The target is an SMP-30/gluconolactonase/LRE family protein from Alphaproteobacteria: MELTAELLLDARDETGEGPVWDGKAQALWWTDIPGKRLHRLDPSSGAHRIFAMPGRVGCFALREAGGLVLAMEQGFATFDPESGAVEILSEPEAGLANHRFNDGRCDPAGRFLAGSMNMAKAAVSGQLWRLDPDKAVTRVAGGVTIANGLAFSPDGKRMYWSDSPAEKVYVFDYDLDTGTPSNQRLFLEKGPAPGRPDGAAVDADGCYWSARWVGNAVVRFTPEGKIDRTIKLPVSRVTMCAFGGPDLRTLYITTACEGMTAEELAAEPLAGGVFVAEPGVQGLPEPSFQG

The starting design is an 84-residue minibinder: MRRKREAFREQAENVRQFRETQIRDPEDARIFDSLIEAMRRALESGDIAEARRLARELAEVMERRYPGDVILRNIPRGFLRILA

A model of the two together, with the target as the first chain:
């Protein structure tokens, strides 16, 4: 089954990422990582706020206590949208040159997981960090170049995590009681889906939606790794997707224009936009950080 | 009435960011801004029916100029909900 996404916002993000649906506010959050900005948009009214950040925010989550928890280049932090305050909690990679956080989300129990990368590329030094509600930080996985594709099965017993340059998505058993992944194995590798795996989401049926960097698509994979739906985009650099809307049946899709030549940008004038589709399935509520 | 005026002012400010970045045609931008201001004036004078009529006019113009744009379709709907 094949659909086409529609433009939601011509955001012109350098690298739009980390879309998160705030069900209480009925608004979409996302980050423009190199732009050092967070966006909040209510699609039903057009209300839109942009928040300047003191550094690159790779990913973030809603907090149960209010505001956001961030994984930013300065480390883990909290953000209060009302006051604009950013408070650094910890710097788990302070001793690692050229590292930053990339993709992440909360697990179903409200622990915040964020993956890292070496910005000089080529190094297989990306790690997955877990921030617990008591603010303890644990490294729970590693061995990737660019951490991406983090998502959890509906029952929280499986964790997906990808390495974009390797063109691989792994699946882990996940102990939701402790927040511990184990038994890493290959879920997806180079195959018929175009482009490379970037960010992802899991829907209520347990299917894995993979945004395809330089693939002009978001692709739905069954738990068995079979393609069953494709959403086409008019831009190549598709970065991540998230379910939202009042019934969680809307898929929001972020994209990038960073690093494109003038000729590439002319061919894809909507690159860096935020797109939307109605894919015919329901997503999962995004878990909030319990700290 | 006071709640409606407060909600309208907040929404008008909140859509300014979208207008400034997404409506690049100078004439379309002027039309958008003038209709929002006309709605504000009508609401200040207590003329809710005129404010609602202007919100519907905004919807018609934006659909004609930007057919299929999800946010521009929804902005007038948001004002109509406030003015209900």
């Amino acid at each position: 089954m094949e659909l086409t996404a529609e433009l939601l916002l011509d955001a012109r993000d350098e690298t739009g990422e980390g879309p998160v649906w705030d069900g209480k506010a009925q608004a979409l959050w996302w980050t423009d990582i190199p732009g050092k900005r967070l966006h909040r948009l209510d699609p039903s009214s057009g209300a839109h706020r942009i928040f300047a950040m003191p550094g690159r925010v790779g990913c973030f989550a809603l907090r149960e206590a209010g505001g956001l928890v961030l994984a930013m280049e300065q480390g883990f932090a909290t953000f209060d949208p009302e006051s604009g305050a950013v408070e650094i909690l910890s710097e788990p990679e302070a001793g690692l040159a050229n590292h930053r956080f990339n993709d992440g989300r909360c697990d179903p129990a409200g622990r915040f997981l964020a993956g890292s990368m070496n910005m000089a590329k080529a190094a297989v030094s990306g790690q997955l960090w877990r921030l617990d509600p008591d603010k303890a930080v644990t490294r729970v996985a590693g061995g990737v170049t660019i951490a991406n594709g983090l998502a959890f099965s509906p029952d929280g017993k499986r964790m997906y995590w990808s390495d974009s340059p390797a063109e691989k998505v792994y699946v882990f058993d996940y102990d939701l009681d402790t927040g511990t992944p184990s038994n890493q194995r290959l879920f997806l590798e180079k195959g018929p889906a175009p482009g490379r795996p970037d960010g992802a989401a899991v829907d209520a049926d347990g299917c894995y939606w993979s945004a395809r960097w330089v693939g002009n698509a978001v692709v739905r994979f069954t738990p068995e790794g079979k393609i069953d739906r494709t959403i086409k985009l008019p831009v190549s650099r598709v970065t991540m997707c998230a379910f939202g809307g009042p019934d969680l049946r809307t898929l929001y899709i972020t994209t990038a224009c960073e690093g494109m030549t003038a000729e590439e940008l002319a061919a894809e004038p909507l690159a860096g936009g935020v797109f939307v589709a109605e894919p015919g399935v329901q997503g999962l509520p995004e878990p909030s950080f319990q700290g | 009435m006071r709640r409606k005026r407060e909600a309208f002012r907040e929404q008008a400010e909140n859509v300014r960011q979208f207008r400034e970045t997404q409506i690049r045609d100078p004439e379309d931008a002027r039309i958008f801004d003038s209709l929002i201001e006309a709605m504000r004036r009508a609401l200040e004078s207590g003329d809710i029916a005129e404010a609602r009529r202007l919100a519907r006019e905004l919807a018609e113009v934006m659909e004609r100029r930007y057919p299929g744009d999800v946010i521009l379709r929804n902005i007038p709907r948001g004002f109509l909900r406030i003015l209900a």

The site spans the target's strand and loop residues from E6 to R12 and from L41 to I50. The binder meets it with helix 1, the loop after it, and helix 4. All structures and binding outcomes here are computed, not measured. Each round makes one swap in the parent sequence, the best design so far.

Binder V15, in helix 1, only grazes target S45, G46 and A47. How does the V15T variant bind compared with the parent sequence?

Prediction: More weakly. The variant has no reliably modelled pose, so its contacts are unknown. Threonine is similar in size to valine, but its hydroxyl may be unwelcome here.

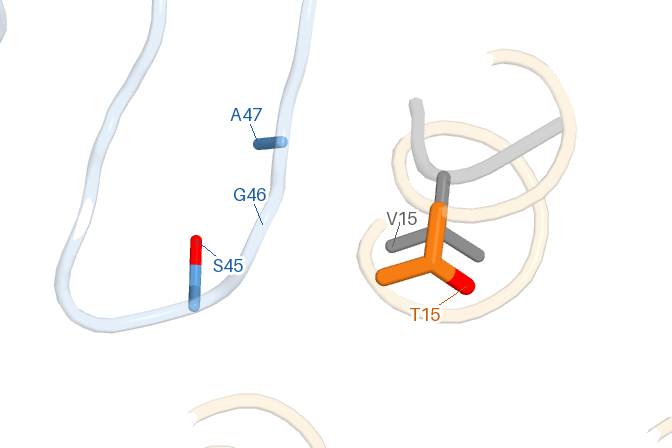
V15T near target S45, G46 and A47, with the old side chain gray, the new one orange and target residues blue. These views use one predicted model apiece and draw its polar contacts as dashes; the description keeps to bonds found in a majority of the models.

Binder Q17, also in helix 1, rests against target H48 and I50. If you tried Q17T, what would you anticipate?

Prediction: An improvement, and the swap is kept. T17 retains both contacts and adds a hydrogen bond to the target's H48 backbone. Its short side chain probably holds a hydroxyl at just the distance needed.

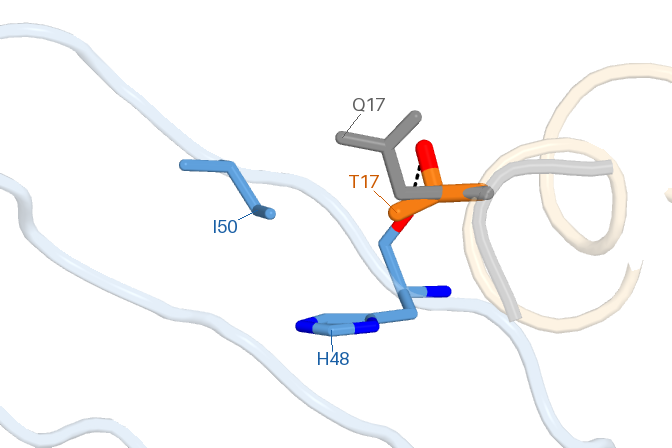
Q17T with target H48 and I50.

Binder R24, in the loop, forms a salt bridge with target D10 but lies near the like-charged target R12. Would R24V keep, gain or lose binding?

Prediction: It is likely to lose binding. V24 has no lasting contact with the target. The salt bridge seems to be worth more than any relief from repulsion.

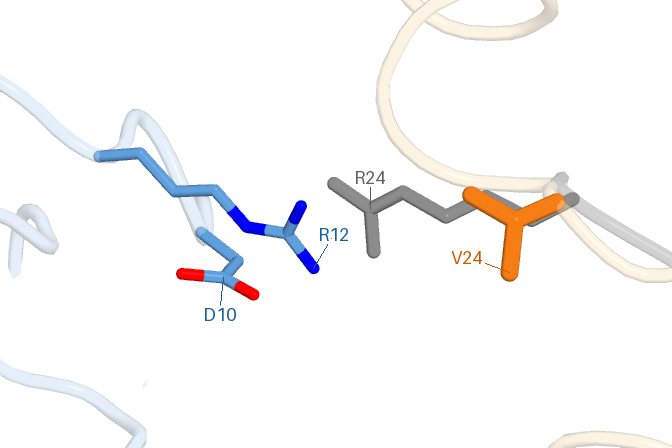
R24V with target D10 and R12.

Binder L43, in helix 2, makes no consistent contact with the target. If we introduce L43V, should the binder improve?

Prediction: Yes, and the swap joins the parent sequence. V43 makes no consistent contact either, so the interface does not explain the gain. A change in the binder's own packing is one possibility.

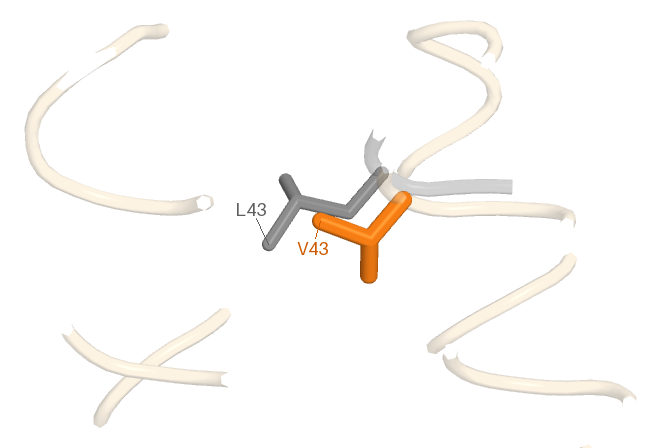
L43V, with no target residue close enough to be drawn.

Binder V70, in helix 4, leans on target L8. How does V70I compare with the parent sequence?

Prediction: It binds much more tightly, and is carried forward. I70 meets the same leucine, and its extra carbon plausibly makes a snugger hydrophobic fit.

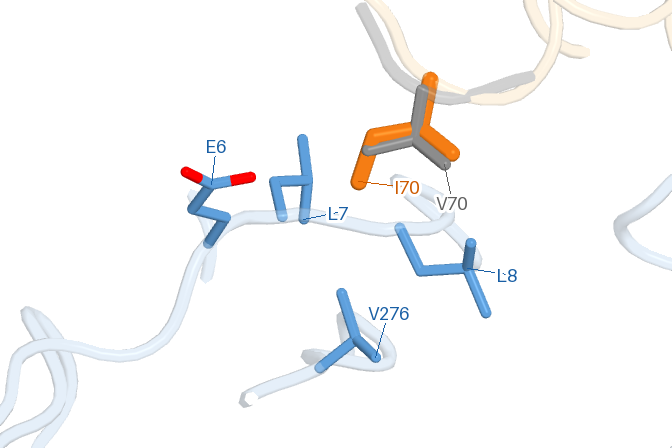
V70I with target E6, L7, L8 and V276.

Binder G78, further along helix 4, just brushes target S44. What would you expect from G78A?

Prediction: An improvement, so the alanine stays. A78 settles against target S45, although binder I71 loses touch with target L41. The methyl group may fill a small gap, and alanine also favors a helix more than glycine does.

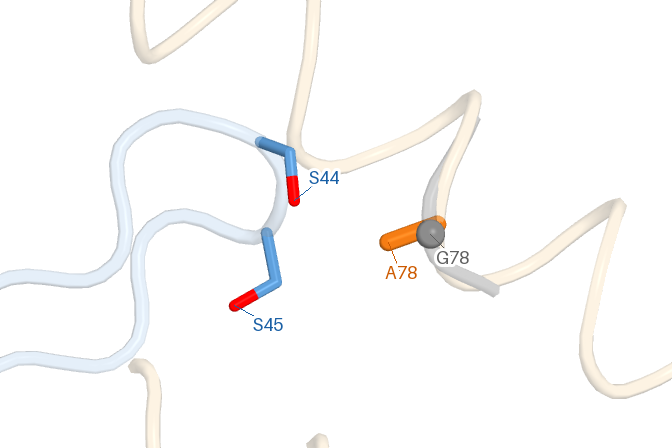
G78A with target S44 and S45.

Binder I71, in helix 4, sits against target L8 and P43. Is I71E expected to keep, gain or lose binding?

Prediction: It is likely to lose a great deal. No dependable pose emerges for the variant. Glutamate would put a charge against nonpolar side chains, probably shedding water with no partner to compensate.

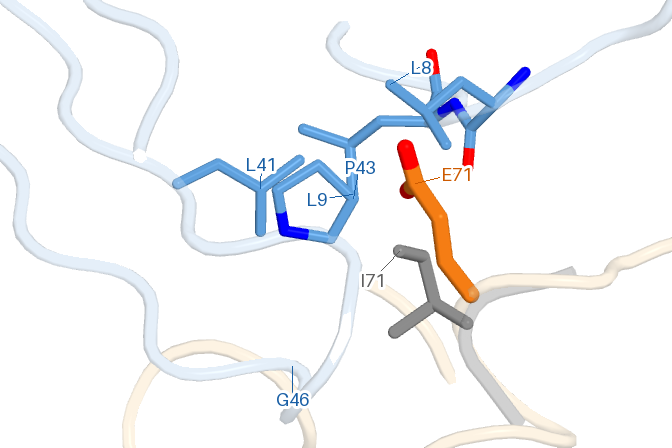
I71E laid onto the earlier design's pose, with target L8, L9, L41, P43 and G46.

Binder N14, in helix 1, touches target A47 and shares a backbone-to-backbone hydrogen bond with target H48. Should N14D improve the binder?

Prediction: No, expect no meaningful change, and the parent sequence stands. D14 makes both contacts. A bond between backbones does not need the side-chain amide, which may be why the swap is tolerated.

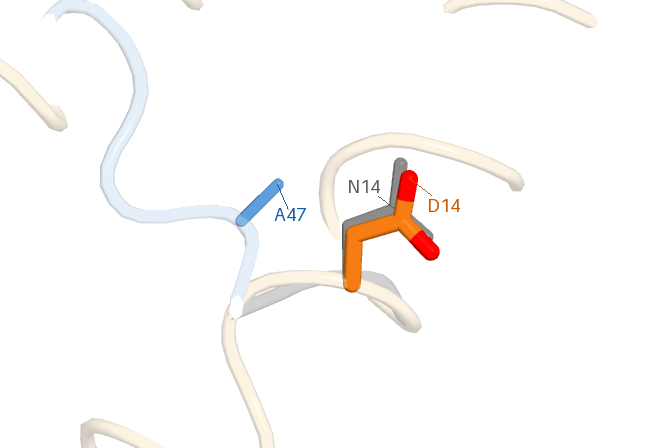
N14D with target A47.

Binder T17 lies against target H48 and I50 and hydrogen-bonds to the H48 backbone. How does T17Y bind by comparison?

Prediction: More weakly. Y17 still touches both residues, but the hydrogen bond is gone. Tyrosine's hydroxyl, at the far end of a ring, is presumably too distant to stand in for threonine's.

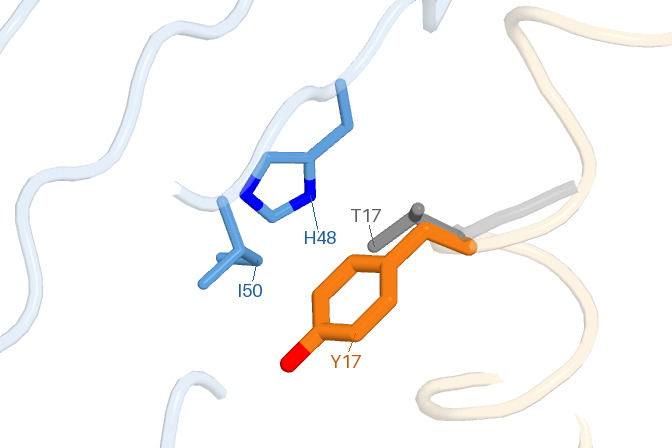
T17Y with target H48 and I50.

Binder Q22, in helix 1, nestles against target L9 and D10 and hydrogen-bonds to the D10 backbone. What would you anticipate from Q22N?

Prediction: A decline. N22 keeps the hydrogen bond but gives up the packing on both residues, while binder I71 regains target L41. Glutamine's extra methylene appears to supply useful surface contact.

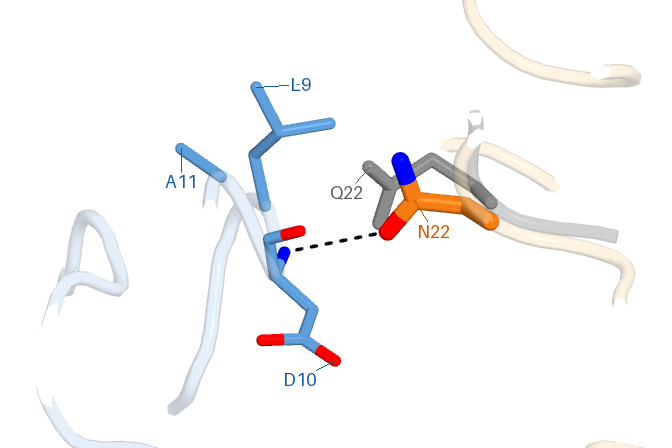
Q22N with target L9, D10 and A11.

Binder I70 presses on target L8. Would I70V, which restores the starting residue, keep, gain or lose binding?

Prediction: It is likely to lose binding. In this background, valine no longer holds a steady contact with the target. That agrees with the earlier round here and suggests that isoleucine's added reach matters.

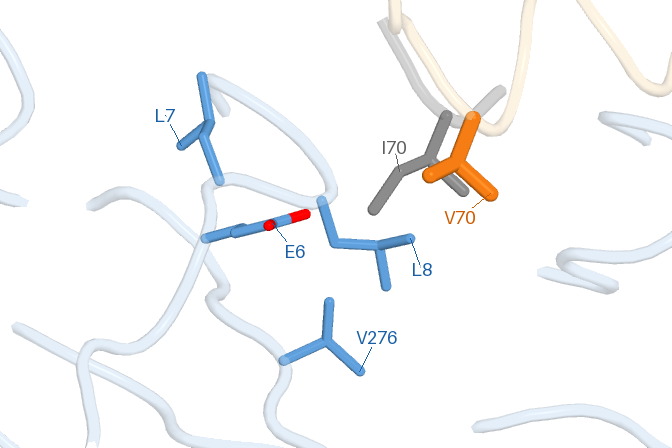
I70V with target E6, L7, L8 and V276.

Binder A78 rests on target S45. If we introduce A78I, should we expect an improvement?

Prediction: No, expect a steep decline. I78 still meets S45, but binder R81 loses its hydrogen bond to the target's S44 backbone, and binder I71 trades target P43 for L41. The branched side chain probably takes too much room and displaces helix 4.

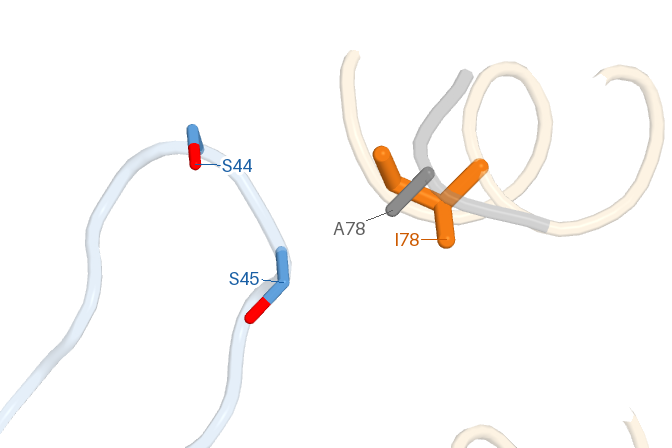
A78I with target S44 and S45.

Binder Q11, in helix 1, hydrogen-bonds to the backbone of target S45. How does Q11N compare with the parent sequence?

Prediction: It binds about as well, and is not adopted. The shorter N11 only skims S45 and lacks the hydrogen bond, which suggests that this bond contributes little.

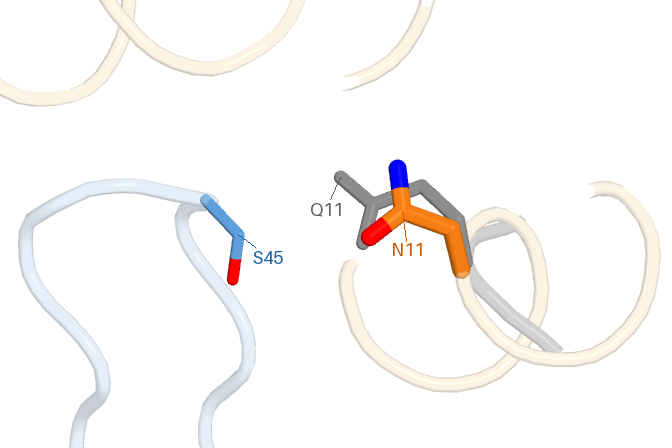
Q11N with target S45.

Binder N14 still contacts target A47 and pairs its backbone with that of target H48. What would you expect from N14S?

Prediction: Essentially no change, so asparagine remains. S14 preserves both interactions. As with aspartate, the backbone seems to matter more than which small polar side chain it carries.

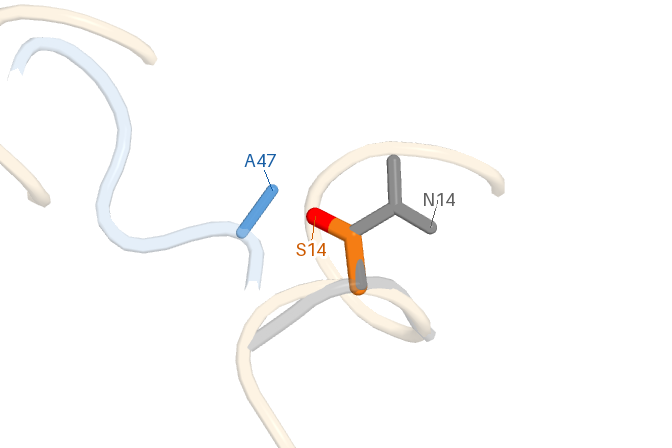
N14S with target A47.

Binder F18, in helix 1, lies against target L9. Is F18L expected to keep, gain or lose binding?

Prediction: It is likely to lose binding by a wide margin. L18 contacts target G46 and H48 instead, and the interface rearranges. Binder N14 loses its backbone bond to target H48, binder Q22 its packing on target D10, and binder N74 its packing on target S44. Binder I70 picks up target E6, and binder I70 and I71 form backbone bonds with target L7 and L8, respectively. The aromatic ring may be what holds the binder in its original position.

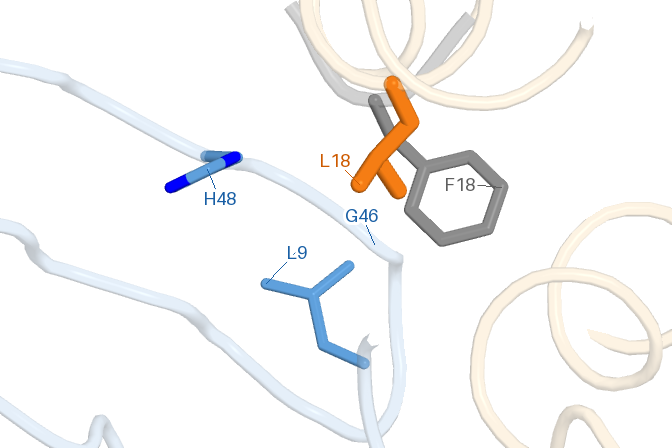
F18L with target L9, G46 and H48.

The best design carries Q17T, L43V, V70I and G78A. Its interface is modelled with confidence, and it is predicted to bind far better than the starting design: MRRKREAFREQAENVRTFRETQIRDPEDARIFDSLIEAMRRAVESGDIAEARRLARELAEVMERRYPGDIILRNIPRAFLRILA

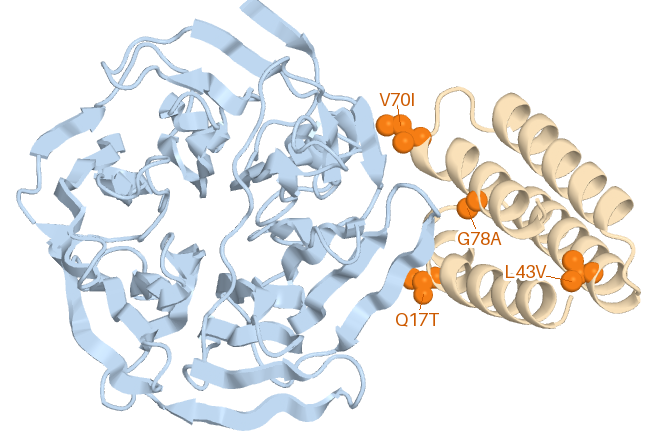
The whole final complex, with the target pale blue, the binder pale orange and the side chains that differ from the start as orange spheres.

What does this target want from a binder? The predictions favor hydrophobic cover for target L8, L9 and P43, supplied by isoleucines at binder positions 70 and 71 and phenylalanine at 18. Around that core, they favor binder T17 for its hydrogen bond to the target's H48 backbone, Q22 for its reach to target L9 and D10, and R24 for its salt bridge with target D10. Binder position 78 does best with alanine, which offers target S45 more than glycine does without the bulk of isoleucine.

Binder positions 11 and 14 tolerate the polar replacements tried, and valine is preferred to leucine at 43 for reasons the contacts do not show. Binder N74, I75 and R81 also meet the target's P43 to G46 stretch but are untested. The predictions argue most strongly against a negative charge at binder position 71, bulk at 78 and leucine at 18. They also disfavor threonine at 15, tyrosine at 17 and shorter side chains at 22, 24 and 70.